Designing an antibody against an acidic face of a streptococcal DUF1797 protein

This site posed the problem of covering greasy side chains set among carboxylates. The leucines, phenylalanine and isoleucine offered surface to bury, but the surrounding aspartates and glutamates are costly to strip of water without giving them polar partners. The target was a DUF1797 family protein from Streptococcaceae, and the binder an antibody Fv.

Target sequence: MKSHLLAIMNRLNRLVEGGDPKETYNFEREGEVMLTVSYSPEDEAFALRYPKQKDASLFDDIDLVAIEIYDMIY

Starting design: VH: EVQLLESGGGLVQPGGSLRLSCAASGFTLSDRPSSWVRQAPGKGLEWVSAIIGTRGSSYYADSVKGRFTISRDNSKNTLYLQMNSLRAEDTAVYYCAKEQRLVVYWGQGTLVTVSS VL: DIQMTQSPSSLSASVGDRVTITCRASQSVVYRLNWYQQKPGKAPKLLIYAASSLQSGVPSRFSGSGSGTDFTLTISSLQPEDFATYYCQQTYKLVGWTFGQGTKVEIK

Co-folded model of the target and the binder:
Amino acid sequence: MKSHLLAIMNRLNRLVEGGDPKETYNFEREGEVMLTVSYSPEDEAFALRYPKQKDASLFDDIDLVAIEIYDMIY
Amino acid sequence: EVQLLESGGGLVQPGGSLRLSCAASGFTLSDRPSSWVRQAPGKGLEWVSAIIGTRGSSYYADSVKGRFTISRDNSKNTLYLQMNSLRAEDTAVYYCAKEQRLVVYWGQGTLVTVSS
Amino acid sequence: DIQMTQSPSSLSASVGDRVTITCRASQSVVYRLNWYQQKPGKAPKLLIYAASSLQSGVPSRFSGSGSGTDFTLTISSLQPEDFATYYCQQTYKLVGWTFGQGTKVEIK
């Protein structure tokens, strides 16, 4: 059984565990990048970057990040 | 037992500077984001700035970017807002605010008046 | 930015009335929505956090509901001390909180 949300959570958890603020994951819909996600251990926050948005959106709740990604992709 | 106390407001001419302080007790400011929120007379609430993380990364509303600087002194558990190049539209009550476990705590506010 | 639109901007009501104020977000904030009461010269007072959780010390006549983009604050039986301005606030994003423009509740 495949779960979109579980796959998203696994990627987010790897960003947290990796601890490299320069590491990013792209999330795509129909071949188009909808957002790029990174994690800052020093800020204890995710940064979500959207193609048309000047500034990153910041979150310190992994569940909210997963919901946002899910809504953007599916 | 959580308390936030702002100080440093006052009357200043356009182009002037002020430094606001927010002394915190009952929690540690570096644990969660700390923010400044302002309210112009008779107007609504506007988020101004926040500092996040243990290193203290700073974020600003477009209306104050380049003019205001948020900082934090962890040894004094105190948040600061340095306001430079003040304009009449910066006239407001400035609140210190902090989210802890989904609850937002507020100080009493300090009035900044920018007038010739 | 997440735009927060309150409705109505003001209302007149009598003691004992049921009052409903709505808040619409321009995108989903899931459940990260607070309601405040503010009286002249005072700091905002938190009433409801996380859309529906009643803050300690707030009377049970206040309640919040909704999720996603549409939220409601209800005062079941308006009291004299409830005449104030009410604001909603999203805390969905870690920085860049935005507030509704306010709803002034006046005595009829």

All structures and outcomes were computed, with predictions rather than assays deciding each verdict. H: and L: mark the binder's heavy and light chains, each numbered sequentially; residues without a prefix belong to the target.

At the start, CDR-H2 met the loop residues E42 and D43, and H:R32 paired with D60. CDR-L3 lay along the strand from S57 to F59, while CDR-L1 covered L64 and I67 on a helix. Each mutant was compared with the working design, the best so far.

The L:R32K swap in CDR-L1 made a predicted binder equivalent to the starting one. Arginine had formed a salt bridge with D61 and rested against L64, whereas lysine kept only the L64 contact. The bridge therefore seemed dispensable. The working design stayed unchanged.

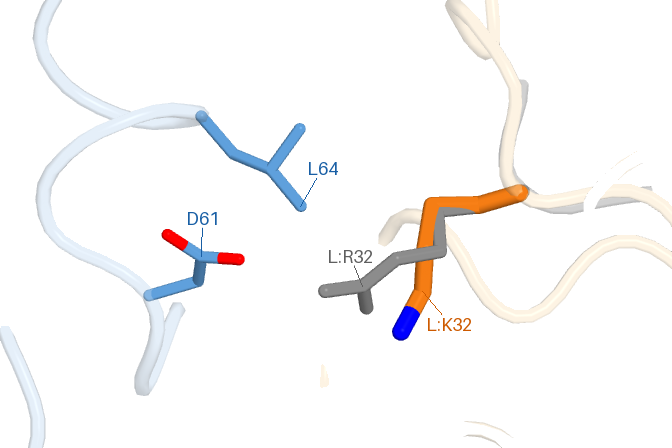
L:R32K beside D61 and L64, with the old side chain gray, the new one orange and target residues blue. Here and below, any dashes link polar atoms that lie close in one sampled model; the text follows the consensus of the predictions, so the two can differ.

Mutant L:R32V came out at parity in predicted affinity and was set aside. Valine still lay against L64 but could not pair with D61, and L:V30 lost its own L64 contact. Evidently this position did not need a positive charge.

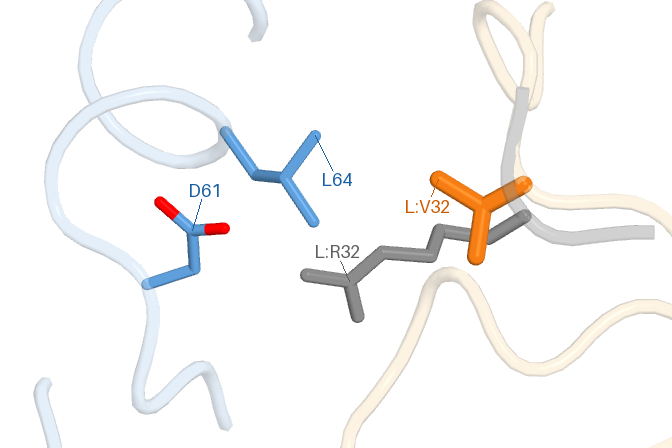
L:R32V with D61 and L64.

H:G53K, in CDR-H2, was classed as neutral for predicted affinity. Glycine had only grazed E42 and D43; lysine lay along E44 and formed a salt bridge with it, while H:S57 gained a backbone hydrogen bond to D43. The cost of desolvating and ordering a lysine may have cancelled these gains. The swap was not kept.

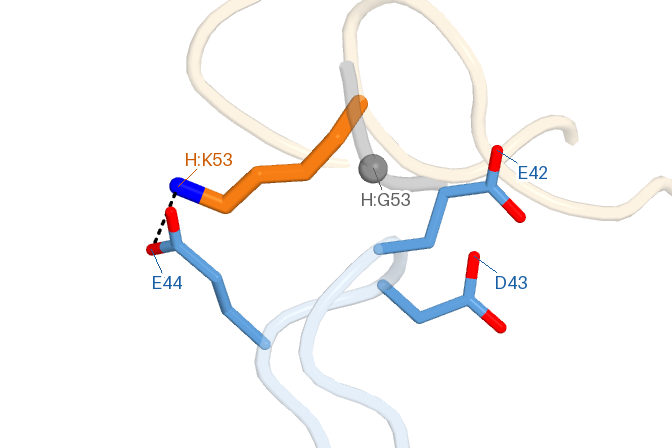
H:G53K with E42, D43 and E44.

Together, H:Y59S and L:R32M were a large predicted setback and were dropped. The tyrosine, in CDR-H2, had covered L58, and the arginine had met D61 and L64. The mutant could not be placed reliably, so its contacts were unknown. Since L:R32 had tolerated other swaps, losing the aromatic cover was the likelier cause, though neither swap was tested alone.

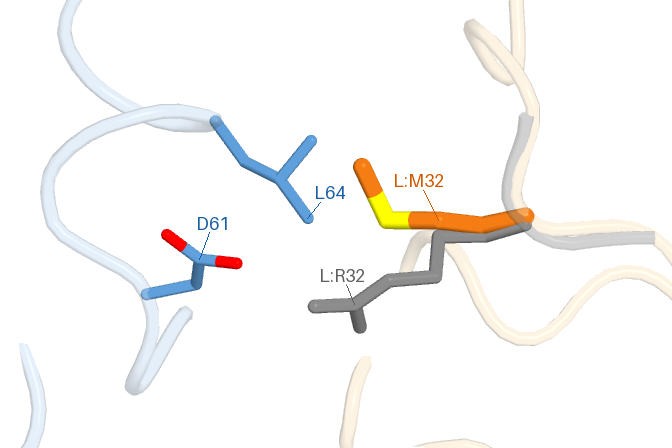
L:R32M laid onto the earlier design's pose, with D61 and L64.

Built from the working design, H:T54H was predicted to bind neither more strongly nor more weakly. Threonine in CDR-H2 had brushed E42, and histidine merely brushed E42 and E44, suggesting that this side chain was peripheral. Threonine stayed.

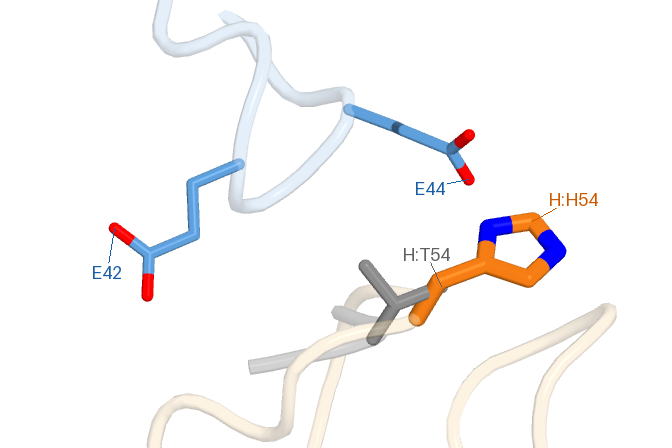
H:T54H with E42 and E44.

Relative to the working design, H:R101D in CDR-H3 made a better predicted binder and was carried forward. Neither residue touched the target consistently, so contacts did not explain the result. Adding negative charge would hardly attract an acidic face; an effect on the loop's own conformation was one possibility.

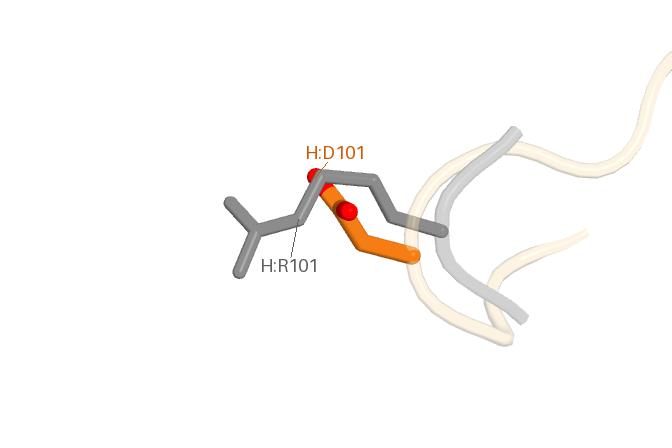
H:R101D, with no target residue close enough to be drawn.

The mutant pairing H:P33N with H:S57N showed a loss of predicted affinity and was discarded. In CDR-H1, asparagine only skimmed D60, as proline had. In CDR-H2, serine's hydrogen bond to D43 gave way to hydrogen bonds and packing with both E42 and D43. These richer contacts did not explain the loss. Removing proline may have loosened CDR-H1, but the swaps were not separated.

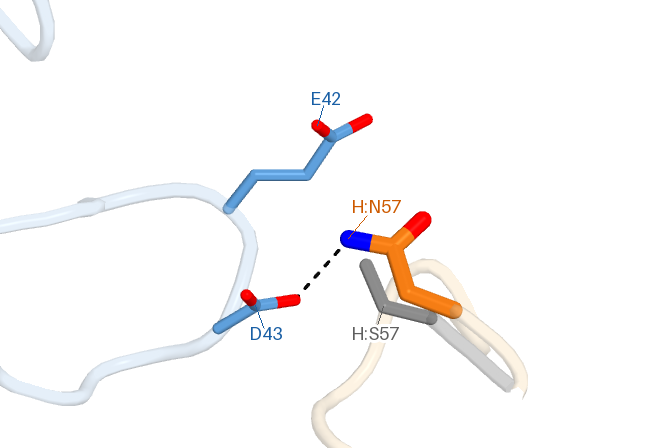
H:S57N with E42 and D43.

H:G53H was classed as reducing predicted affinity, so glycine stayed. In place of glycine's faint contacts with E42 and D43, histidine pressed against E44, and H:S57 again gained a backbone hydrogen bond to D43. Unlike lysine, it formed no salt bridge, perhaps leaving the cost of a side chain here unpaid.

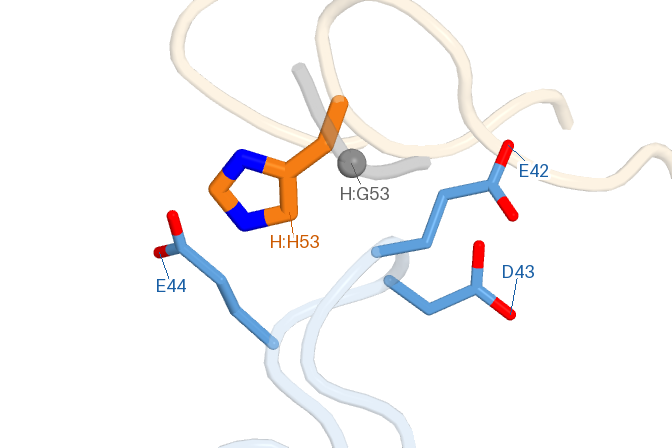
H:G53H with E42, D43 and E44.

L:V95L, in CDR-L3, amounted to a predicted setback and was not adopted. Valine only grazed L58 in the working design, whereas leucine packed against it. Added hydrophobic contact usually helps, so the cause was unclear; the β-branched valine may have suited the loop's shape better.

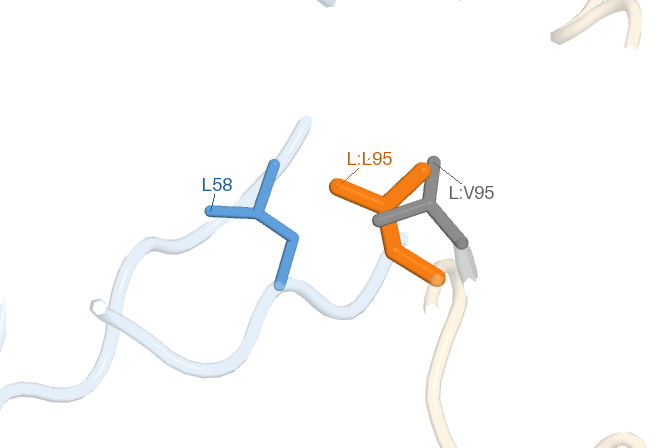
L:V95L with L58.

Built on the same design, L:K93M was the weaker predicted binder, and lysine was retained. This CDR-L3 lysine had lain across S57 and F59 and hydrogen-bonded to S57. Methionine preserved the packing but lost the bond and the charge, either of which could have mattered on so acidic a surface.

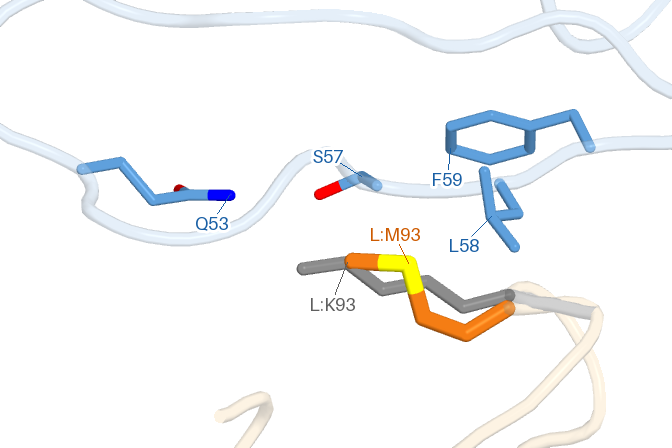
L:K93M with Q53, S57, L58 and F59.

Compared with the working design, L:R32W made a far poorer predicted binder and was rejected. Arginine had rested on L64, but the tryptophan mutant had no dependable placement. As lysine and valine had been tolerated, the broad, rigid ring was probably too bulky beside the helix.

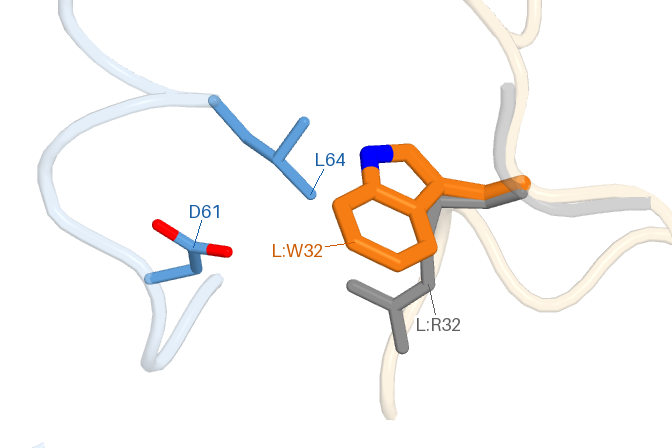
L:R32W laid onto the earlier design's pose, with D61 and L64.

Mutant H:E99R gave a gain in predicted affinity and became the working design. The CDR-H3 glutamate had made no lasting target contact, whereas arginine formed a salt bridge with D60, which H:R32 gave up. D60 thus changed partners. The benefit plausibly came from a better-placed cation and the removal of a negative charge facing an acidic site.

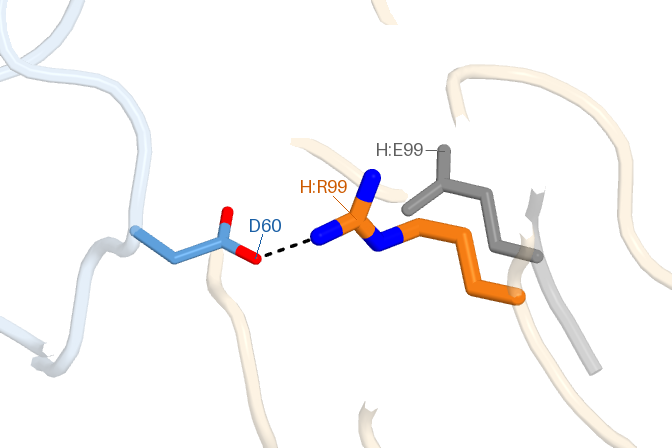
H:E99R with D60.

The combination of H:R32K and L:R32G was classed as enhancing predicted affinity, and both were kept. H:R32 had by then only brushed E44, and lysine made no persistent contact. On the light chain, glycine gave up the D61 salt bridge and most of the L64 contact. Neighbouring L:Y31 now packed against D61 and hydrogen-bonded to both D61 and the L64 backbone.

Elsewhere, the framework lost an unfavorable approach of H:D62 to D55 and a salt bridge from H:K65 to D55, and L:K93 lost its bond to S57. Glycine may have freed room for the tyrosine, but neither swap could be credited alone.

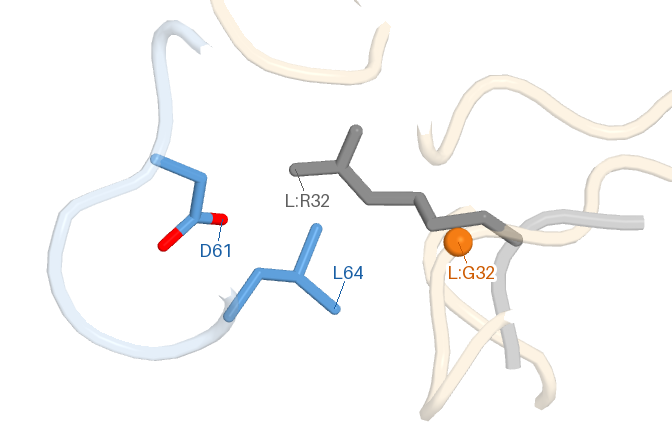
L:R32G with D61 and L64.

L:Y31V with L:Y92W was a predicted setback, and both tyrosines stayed. L:Y31 had lain on D61, L64 and I67 and made two hydrogen bonds; valine touched only L64. In CDR-L3, L:Y92 had packed on F59 and hydrogen-bonded to E68; tryptophan spread over F59, L64, V65 and E68 without that bond. The lost hydroxyls offered a likely explanation, though each swap's share was unknown.

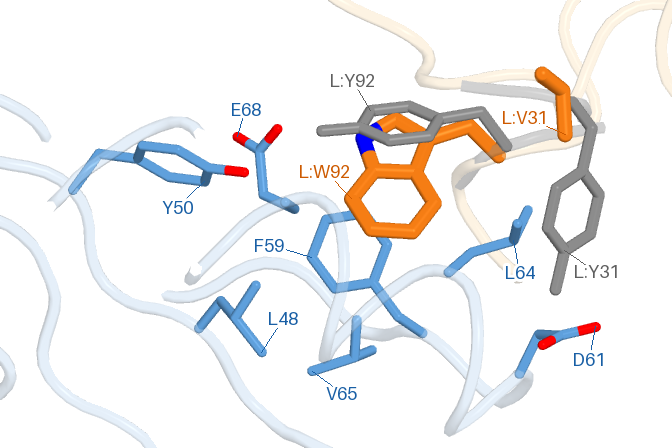
L:Y92W and L:Y31V with F59, D61, L64, V65 and E68.

Built from the working design, the mutant carrying H:G53N and L:L94N was by far the weaker predicted binder and was abandoned. H:G53 had skimmed E42 and D43, while L:L94 in CDR-L3 had packed on L58 and D60 and made a backbone-to-backbone hydrogen bond with L58. No trustworthy complex emerged. A polar amide would suit the leucine's position poorly, but H:G53N could also have contributed.

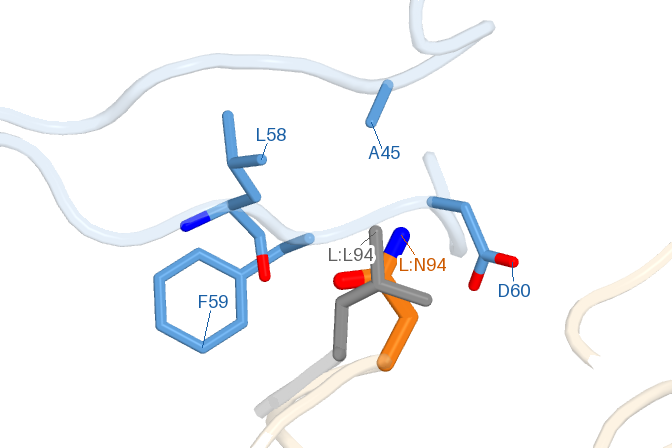
L:L94N with A45, L58, F59 and D60.

The best design overall carried H:R32K, H:E99R, H:R101D and L:R32G. It was predicted to bind far better than the start, with moderate confidence in its interface.

Final design: VH: EVQLLESGGGLVQPGGSLRLSCAASGFTLSDKPSSWVRQAPGKGLEWVSAIIGTRGSSYYADSVKGRFTISRDNSKNTLYLQMNSLRAEDTAVYYCAKRQDLVVYWGQGTLVTVSS VL: DIQMTQSPSSLSASVGDRVTITCRASQSVVYGLNWYQQKPGKAPKLLIYAASSLQSGVPSRFSGSGSGTDFTLTISSLQPEDFATYYCQQTYKLVGWTFGQGTKVEIK

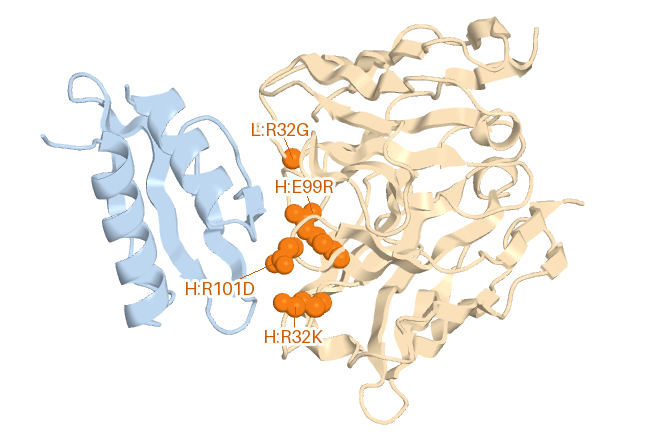
The final complex, with the target pale blue, the binder pale orange and the changed side chains as orange spheres.

The predictions favored a hydrophobic centre with selected polar partners around it. H:Y59 and L:L94 covered L58, and L:V30 covered L64 and I67. The tyrosines L:Y31 and L:Y92 combined packing with hydrogen bonds to D61 and E68, although these tyrosines, H:Y59 and L:L94 were changed only in double mutants. Arginine at H:99 served D60, while H:I52, H:R55 and H:S57 held the E42–D43 loop in the models. Aspartate was favored at H:101 for reasons the contacts did not reveal.

The predictions also favored lysine over methionine at L:93, valine over leucine at L:95, and a small residue at L:32 in the best combination. They argued against tryptophan at L:32, histidine at H:53, and assuming that every added contact or salt bridge would help.